# Fitting an antibody to an archaeal SHSP domain

This site mixes charged side chains with nonpolar patches and exposed backbone, spread over strands and loops. A binder has to cover the greasy parts without burying polar groups that lack partners. The target is an SHSP domain-containing protein from a Thermoproteota archaeon, and the binder is an antibody Fv.

Target sequence: MSIDRIWREIWTFISFRPGGIEPLHEVEVGRDNVRITVDLPGVRKEDVKLEISEIAVRLEAVCSIAGEGICYKKEIELPVEVDPSGAKARLRGGVLEIVIPIKGRKFHSVKVE

Starting binder: VH: EVQLQQSGAELVKPGASVKLSCTASGFPSPIPFMHWVKQRPEKGLEWIGRIHTGVGYIKYDPKFQDKATITADTSSNTAYLQLSSLTSEDTAVYYCAGRKNFSLAYWGQGTTLTVSS VL: DIQMTQSPASLSASVGETVTITCRASGNIGNWLAWYQQKQGKSPQLLVYNANNLADGVPSRFSGSGSGTQYSLKINSLQPEDFGSYYCQHGASAPRTFGGGTKLEIK

The predicted pose of the binder on its target:
Amino acid sequence: MSIDRIWREIWTFISFRPGGIEPLHEVEVGRDNVRITVDLPGVRKEDVKLEISEIAVRLEAVCSIAGEGICYKKEIELPVEVDPSGAKARLRGGVLEIVIPIKGRKFHSVKVE
Amino acid sequence: EVQLQQSGAELVKPGASVKLSCTASGFPSPIPFMHWVKQRPEKGLEWIGRIHTGVGYIKYDPKFQDKATITADTSSNTAYLQLSSLTSEDTAVYYCAGRKNFSLAYWGQGTTLTVSS
Amino acid sequence: DIQMTQSPASLSASVGETVTITCRASGNIGNWLAWYQQKQGKSPQLLVYNANNLADGVPSRFSGSGSGTQYSLKINSLQPEDFGSYYCQHGASAPRTFGGGTKLEIK
């Protein structure tokens, strides 16, 4: 556990500033996808604004603790180029999971009927 | 205090190679990305490429692909830029830069490279 | 590759004036844009990220705006320390191309 990670968690509970707090995140590069997890306690999925480029992810979120203002803000540089059009995101238990296909790699999509 | 310290100025002859270094200090962990930027007065700032220092993934601007080789040594928190087959076009100041989020918030002091007969 | 066209290439202005510098991208960059200031003989410094967010410690007289392919940096009430060069940079894809720069000189 890094000191930077502990510091960010403390700032989430102690102080809120205009422009939001940087949440903790992790990035995993798989064979066909990049998987990103972001800690967003107190955030509902409808309050998340997520924008993805070929090389970055931008996140903003509102939470009840901060009222109507931005509670969390993060920009994440990606280690490989991705295909944003194939991105999928899910918020569960205060963790946002983003899975993005790596650019130029094949993956198989099968419909279940 | 976060700092990027670059190696000293270089005066080299055409056709040679040079290896520039950039060492990060004051970060709570190794910098995950290091970017390299070239500056000639006539062309302004040019993005050369970047390396993910942990896993070694590298991306170059295609126009530097045959000129530049970016490497890193995570144990010393140092990134390197090697420039080969030097010509007068390579005379420039070279910066390393690190991100705070995505944009380049931390910059080294620059290394002046002069390629002269 | 996305090309960044920055204008003007140079600009003369007096202390107290307001100036605007623009960047045009050859394709939509979705507010993945940063502005940098470089004073003579110094390293670049981040001014604006995400098109319109001021970096830490940047005075409120600086502001960024724009969307899609058109972006601007506005400097209100110029101060002596604002003279130097300004560059935009996109982050929509690799390479992360810079604009050609604007040299802001005192008149």

All structures and outcomes here come from computation, not from laboratory measurement. Numbering runs sequentially along each chain. Heavy-chain and light-chain residues belong to the binder, and each step is compared with the parent sequence, the best design so far.

## Step 1

Q: Heavy-chain Tyr57 packs on target Val29, Pro79 and Val80; light-chain Asn50 hydrogen-bonds to target Arg58. What follows from heavy-chain Y57L with light-chain N50E?

A: Computed binding drops sharply, and no reliable pose emerges. Glutamate might seem a natural partner for arginine, but either replacement could be responsible.

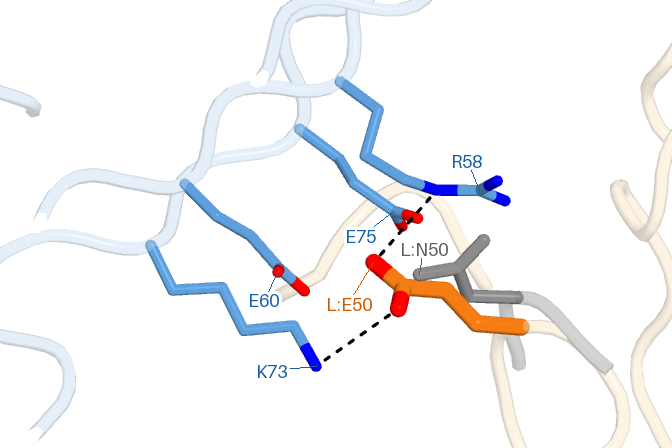
Light-chain N50E near target Arg58, Glu60, Lys73 and Glu75, with the old side chain gray, the new one orange and target residues blue. Here and below, any dashes link polar atoms that lie close in one sampled model; a bond that most other predictions lack is treated as absent in the text.

## Step 2

Q: Heavy-chain His52 rests on target Pro79. Light-chain Tyr49 and Asn53 graze target Lys73, and light-chain Gly91 bonds through its backbone to target Ser53. How does heavy-chain H52F with light-chain Y49F/N53T/G91S fare?

A: It ranks far lower. The model cannot place it confidently, so contacts offer no explanation.

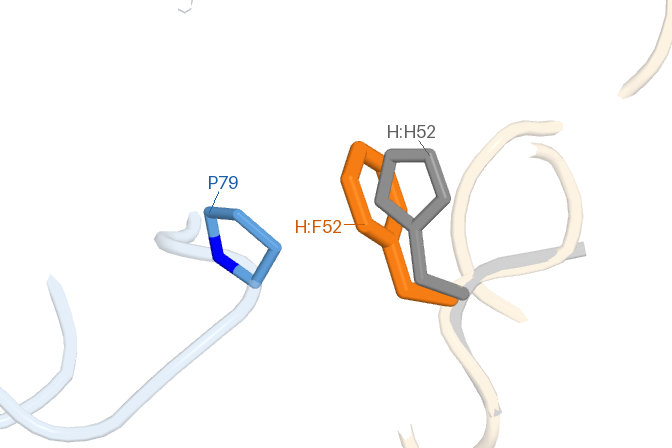
Heavy-chain H52F beside target Pro79.

## Step 3

Q: Light-chain Gly30 makes a backbone hydrogen bond to target Arg58, while light-chain Asn53 only brushes target Lys73. What does light-chain G30N/N53Y do?

A: Computed binding goes up, and this becomes the parent sequence. Asn30 keeps the backbone bond. Tyr53 packs on Lys73 and hydrogen-bonds to target Glu60, so its longer reach may contribute.

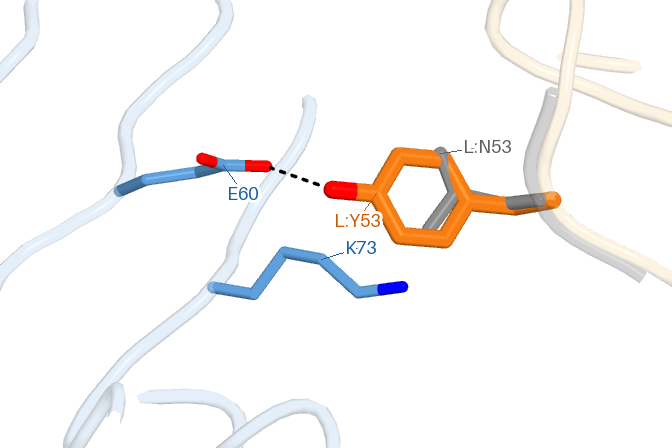
Light-chain N53Y with target Glu60 and Lys73.

## Step 4

Q: Heavy-chain Arg50 bonds to target Pro79's backbone, heavy-chain Arg99 salt-bridges target Glu77, and heavy-chain Asn101 makes only glancing contact. Light-chain Tyr53 meets target Glu60 and Lys73. What about heavy-chain R50H/R99K/N101G with light-chain Y53F?

A: The calculation strongly disfavors it and finds no dependable pose. Several polar groups change together, obscuring the cause.

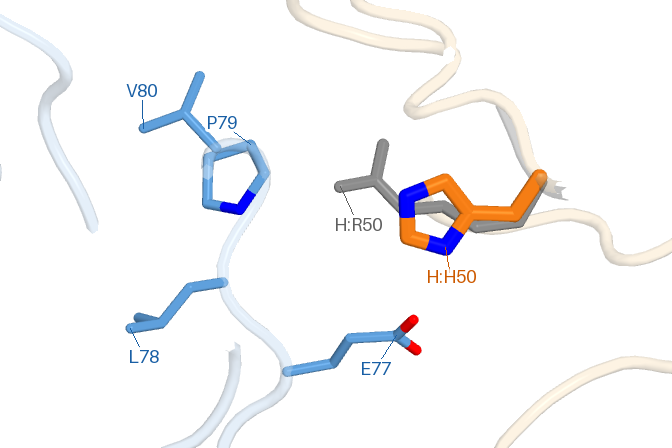
Heavy-chain R50H near target Glu77, Leu78, Pro79 and Val80.

## Step 5

Q: Heavy-chain Tyr57 covers target Val29, Pro79 and Val80, and light-chain Gly91 bonds to target Ser53. How does heavy-chain Y57T with light-chain G91Y compare?

A: It is much less likely to bind, by the model, and its placement is uncertain. Together with step 1, this suggests that the nonpolar patch prefers Tyr57's broad ring, though neither step isolates it.

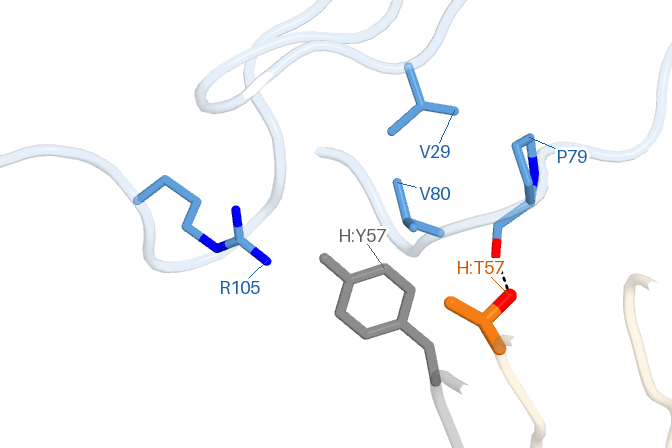
Heavy-chain Y57T near target Val29, Pro79, Val80 and Arg105.

## Step 6

Q: Heavy-chain Arg99 salt-bridges target Glu77, and light-chain Ala92 shares a backbone-to-backbone bond with target Glu54. What comes of heavy-chain R99A with light-chain A92S?

A: The pair is expected to help, and both are carried forward. Ala99 has no lasting target contact, while Ser92 keeps the Glu54 bond and adds a backbone bond to target Ser53. Arg99 may be redundant because heavy-chain Arg50 and light-chain Arg96 can also pair with Glu77.

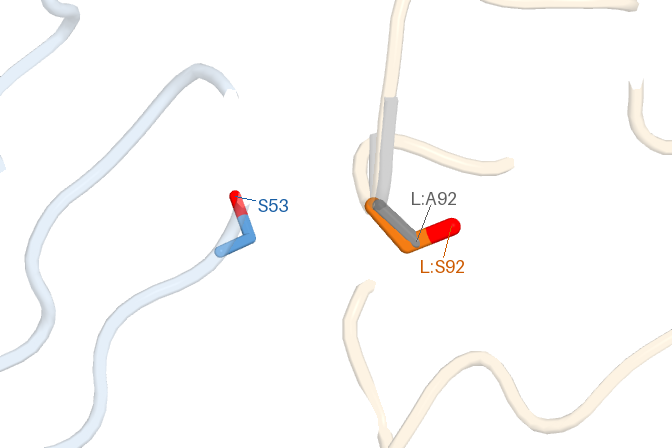
Light-chain A92S beside target Ser53.

## Step 7

Q: Heavy-chain Phe102 packs on target Ile55, Ala56, Glu75 and Glu77; light-chain Ser92 bonds to target Ser53 and Glu54. How does heavy-chain F102W with light-chain S92K rank?

A: Far lower, without a trustworthy pose. Tryptophan may overfill the space that phenylalanine occupies, although the lysine could also be at fault.

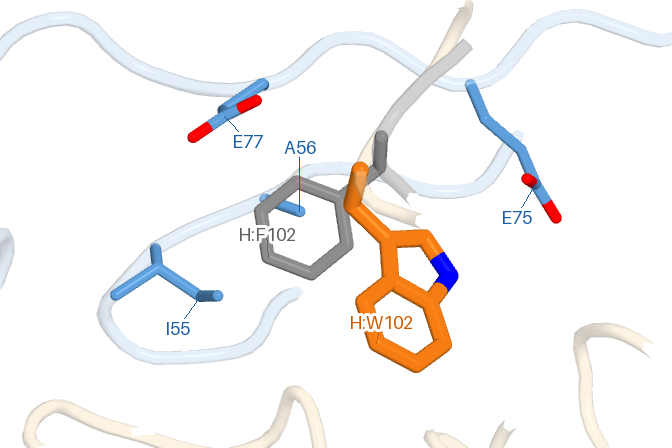
Heavy-chain F102W among target Ile55, Ala56, Glu75 and Glu77.

## Step 8

Q: Heavy-chain Ser29 has no stable contact. Light-chain Asn30 bonds to target Arg58, light-chain Trp32 spans target Ile52, Ser53 and Ala56 through Arg58, and light-chain Tyr53 meets target Glu60 and Lys73. What does heavy-chain S29F with light-chain N30Y/W32Y/Y53N do?

A: Computed binding goes down. The binder shifts, and Tyr30 keeps the backbone bond, but Tyr32 covers only Ala56 and Arg58, and Asn53 and Phe29 hold no contact. Weaker heavy-chain contact with target Glu77 and Leu78 may add to the loss.

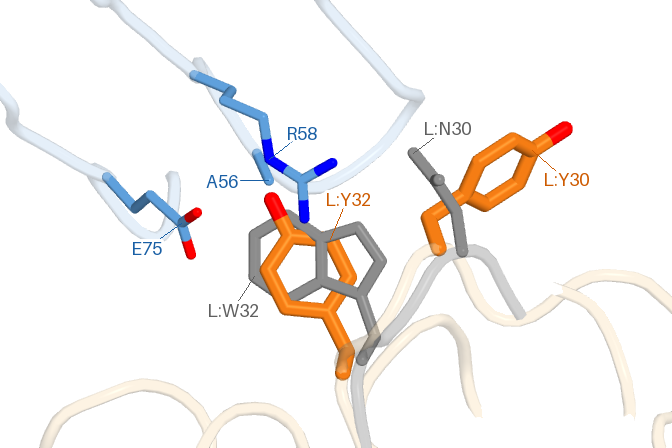
Light-chain N30Y/W32Y near target Ala56, Arg58 and Glu75.

## Step 9

Q: Heavy-chain Phe102, light-chain Tyr53 and light-chain Ser92 have the contacts just described, and light-chain Ala94 skims target Ile55 and Glu81. What about heavy-chain F102I with light-chain Y53F/S92G/A94G?

A: These are expected to hurt greatly, and no convincing complex forms. Losing a flat ring or loosening a loop with glycines could each contribute.

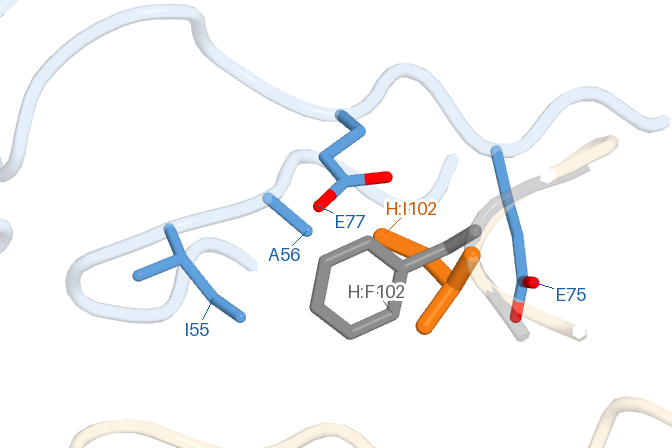
Heavy-chain F102I among target Ile55, Ala56, Glu75 and Glu77.

## Step 10

Q: Heavy-chain Phe33 lies on target Glu77, Leu78 and Pro79, and heavy-chain Lys59 salt-bridges target Glu81. Light-chain Trp32 and Asn50 both touch target Arg58. How does heavy-chain F33Y/K59Y with light-chain W32Y/N50M fare?

A: Computed binding falls steeply, leaving the pose unresolved. Removing polar partners of both Glu81 and Arg58 is one possible cause.

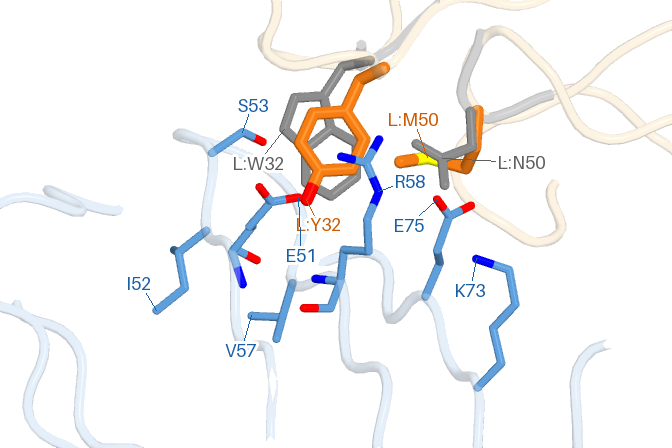
Light-chain W32Y/N50M near target Ile52, Ser53, Val57 and Arg58.

## Step 11

Q: Heavy-chain Phe33 packs along target Glu77 to Pro79, and light-chain Ser92 bonds to target Ser53 and Glu54. What does heavy-chain F33H with light-chain S92D change?

A: The ranking is essentially level, so the parent sequence stays. His33 hydrogen-bonds to Glu77 and the Leu78 backbone but packs less widely, and Asp92 retains only the Ser53 bond. Gains and losses may cancel.

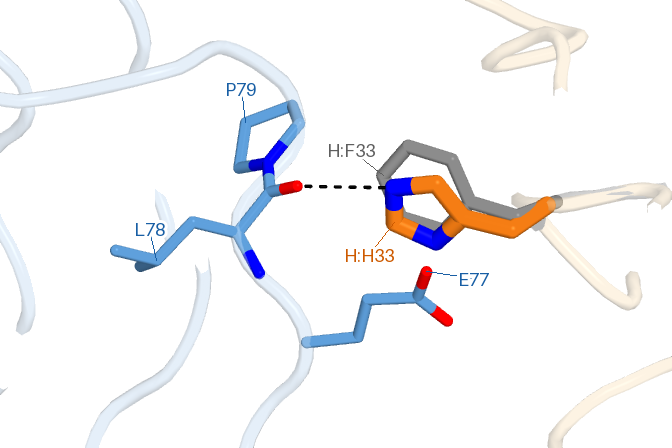
Heavy-chain F33H against target Glu77, Leu78 and Pro79.

## Step 12

Q: Light-chain Trp32 reaches from target Ile52 to Arg58, and light-chain Tyr53 engages target Glu60 and Lys73. What follows from light-chain W32F/Y53N?

A: The calculation disfavors it. In a shifted pose, Phe32 packs on target Ala56, Arg58 and Glu75, while Asn53 merely grazes target Pro18. As in step 8, heavy-chain Val55 reaches target Trp7, apparently too little to offset the lost contacts.

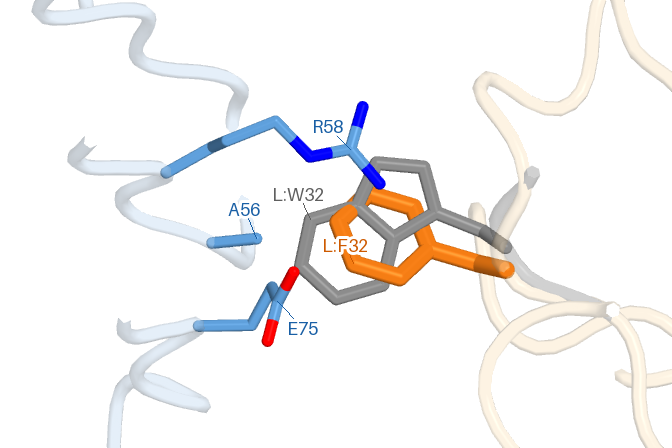
Light-chain W32F near target Ala56, Arg58 and Glu75.

## Step 13

Q: Heavy-chain Phe102 sits between target Ile55 and Glu77. Light-chain Tyr49 and Tyr53 pack on target Lys73, and light-chain Ser93 on target Glu54. How does heavy-chain F102H with light-chain Y49K/Y53R/S93G compare?

A: By the model, binding is far less likely, with no secure pose. Two new positive charges near Lys73 may repel it, and Phe102 is lost again.

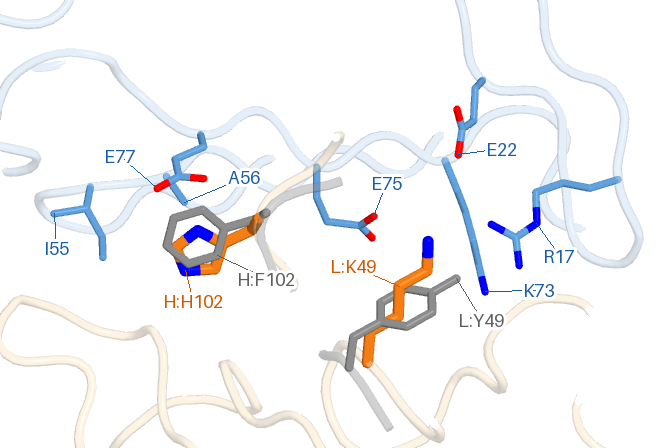
Heavy-chain F102H and light-chain Y49K near target Ile55, Ala56, Lys73, Glu75 and Glu77.

## Step 14

Q: Light-chain Trp32 packs on target Arg58 and its neighbors, and light-chain Asn50 hydrogen-bonds to that arginine. What does light-chain W32I/N50I do?

A: It ranks much lower and cannot be placed reliably. Arginine often favors an aromatic face and a hydrogen-bond acceptor, and isoleucine supplies neither.

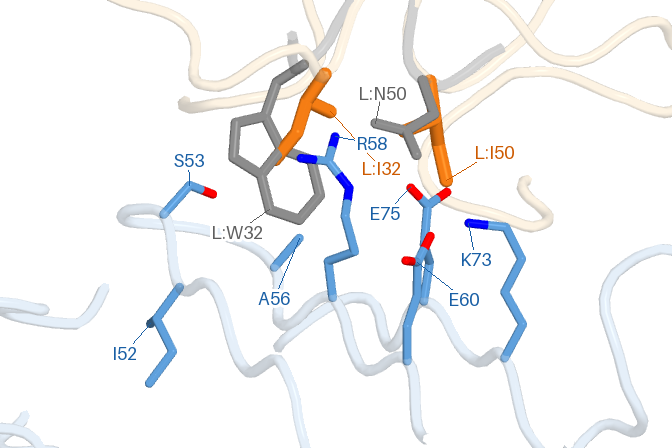
Light-chain W32I/N50I near target Ile52, Ser53, Ala56 and Arg58.

## Step 15

Q: Heavy-chain Phe33 and Arg50 engage target Glu77 to Pro79, with Arg50 and light-chain Arg96 both salt-bridging Glu77. Light-chain Gly91 brushes target Ser53 and Ile55. What about heavy-chain F33P/R50N with light-chain G91Q/R96S?

A: Computed binding goes down. Pro33 packs only on Glu77, Asn50 hydrogen-bonds to it, and Gln91 and Ser96 hardly reach the target. Both Glu77 salt bridges vanish, as does the one to target Glu81, which plausibly explains the decline.

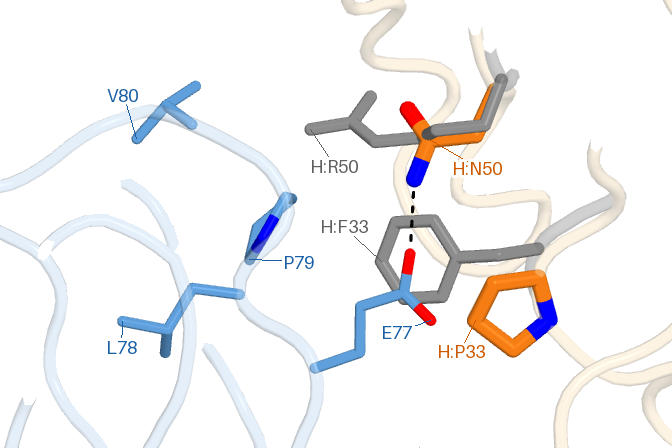
Heavy-chain F33P/R50N near target Glu77, Leu78, Pro79 and Val80.

## Step 16

Q: Heavy-chain Pro32 and Val55 and light-chain Pro95 have no consistent target contact, while light-chain Trp32 spans target Ile52 to Arg58. How does heavy-chain P32N/V55I with light-chain W32F/P95I fare?

A: The calculation favors it, making it the parent sequence. The pose shifts: heavy-chain Asn32 packs on target Trp7 and hydrogen-bonds to target Glu9, and heavy-chain Ile55 covers target Trp7, Pro79 and Val80. Light-chain Phe32 sits as in step 12, and Ile95 stays out of contact. The added surface may outweigh hydrogen bonds lost along target Glu77 to Pro79, but no single replacement can claim the gain.

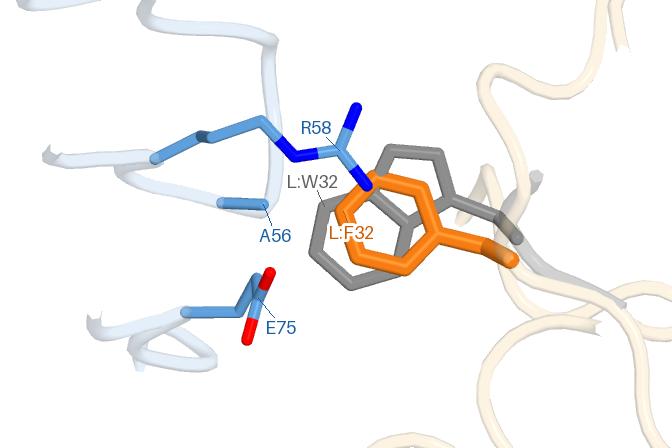
Light-chain W32F beside target Ala56, Arg58 and Glu75.

## Step 17

Q: Heavy-chain Phe33 packs on target Glu77 to Pro79, and heavy-chain Ile55 on target Trp7, Pro79 and Val80. Light-chain Tyr53 now meets target Arg17 and Pro18; light-chain Ile95 touches nothing steadily. What does heavy-chain F33N/I55V with light-chain Y53N/I95P do?

A: Computed binding drops a long way. Asn33, Asn53 and Pro95 hold no target contact, and Val55 packs on Trp7 and target Val29 instead. Losing two aromatic contacts and heavy-chain Arg50's salt bridge to Glu77 probably contributes.

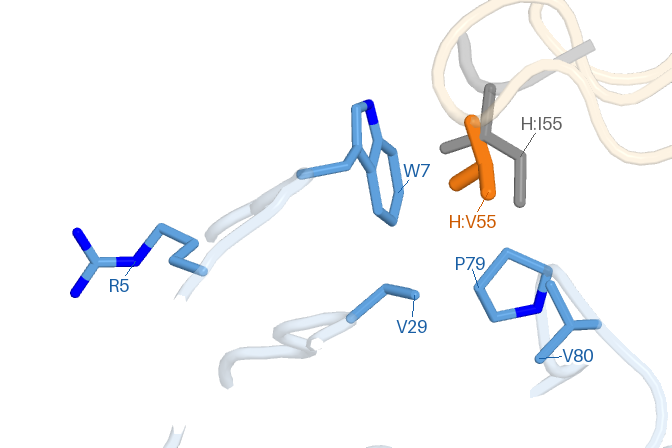
Heavy-chain I55V near target Trp7, Val29, Pro79 and Val80.

## What the predictions favor

The best design comes from step 16. It carries heavy-chain P32N/V55I/R99A and light-chain G30N/W32F/N53Y/A92S/P95I, ranks far above the start, and has a confidently predicted interface.

Final binder: VH: EVQLQQSGAELVKPGASVKLSCTASGFPSPINFMHWVKQRPEKGLEWIGRIHTGIGYIKYDPKFQDKATITADTSSNTAYLQLSSLTSEDTAVYYCAGAKNFSLAYWGQGTTLTVSS VL: DIQMTQSPASLSASVGETVTITCRASGNINNFLAWYQQKQGKSPQLLVYNANYLADGVPSRFSGSGSGTQYSLKINSLQPEDFGSYYCQHGSSAIRTFGGGTKLEIK

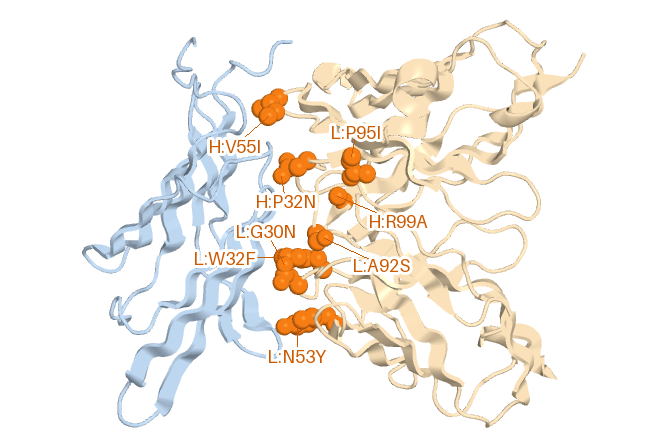
The final complex, with the target pale blue, the binder pale orange and side chains that differ from the start as orange spheres.

Because replacements come in groups, these preferences are inferences. The predictions favor positive partners for the target's glutamates: heavy-chain Arg50 and light-chain Arg96 for Glu77, and heavy-chain Lys59 for Glu81. Heavy-chain Arg99 appears dispensable.

The target's Trp7, Pro79 and Val80 patch suits rings and bulky nonpolar groups, supplied by heavy-chain Phe33, His52, Ile55 and Tyr57, with heavy-chain Asn32 bonding to target Glu9. Histidine appears tolerable at heavy-chain position 33. Heavy-chain Phe102 fits against target Ile55, Ala56 and Glu75 to Glu77. Target Arg58 takes an aromatic ring at light-chain position 32 and a backbone bond from position 30, while light-chain Tyr53 reaches target Arg17 and Pro18.

The calculations argue against stripping Glu77 of all its positive partners or putting aliphatic side chains on both sides of Arg58. They also disfavor every variant that replaces heavy-chain Tyr57 or Phe102, or light-chain Asn50 or Tyr53.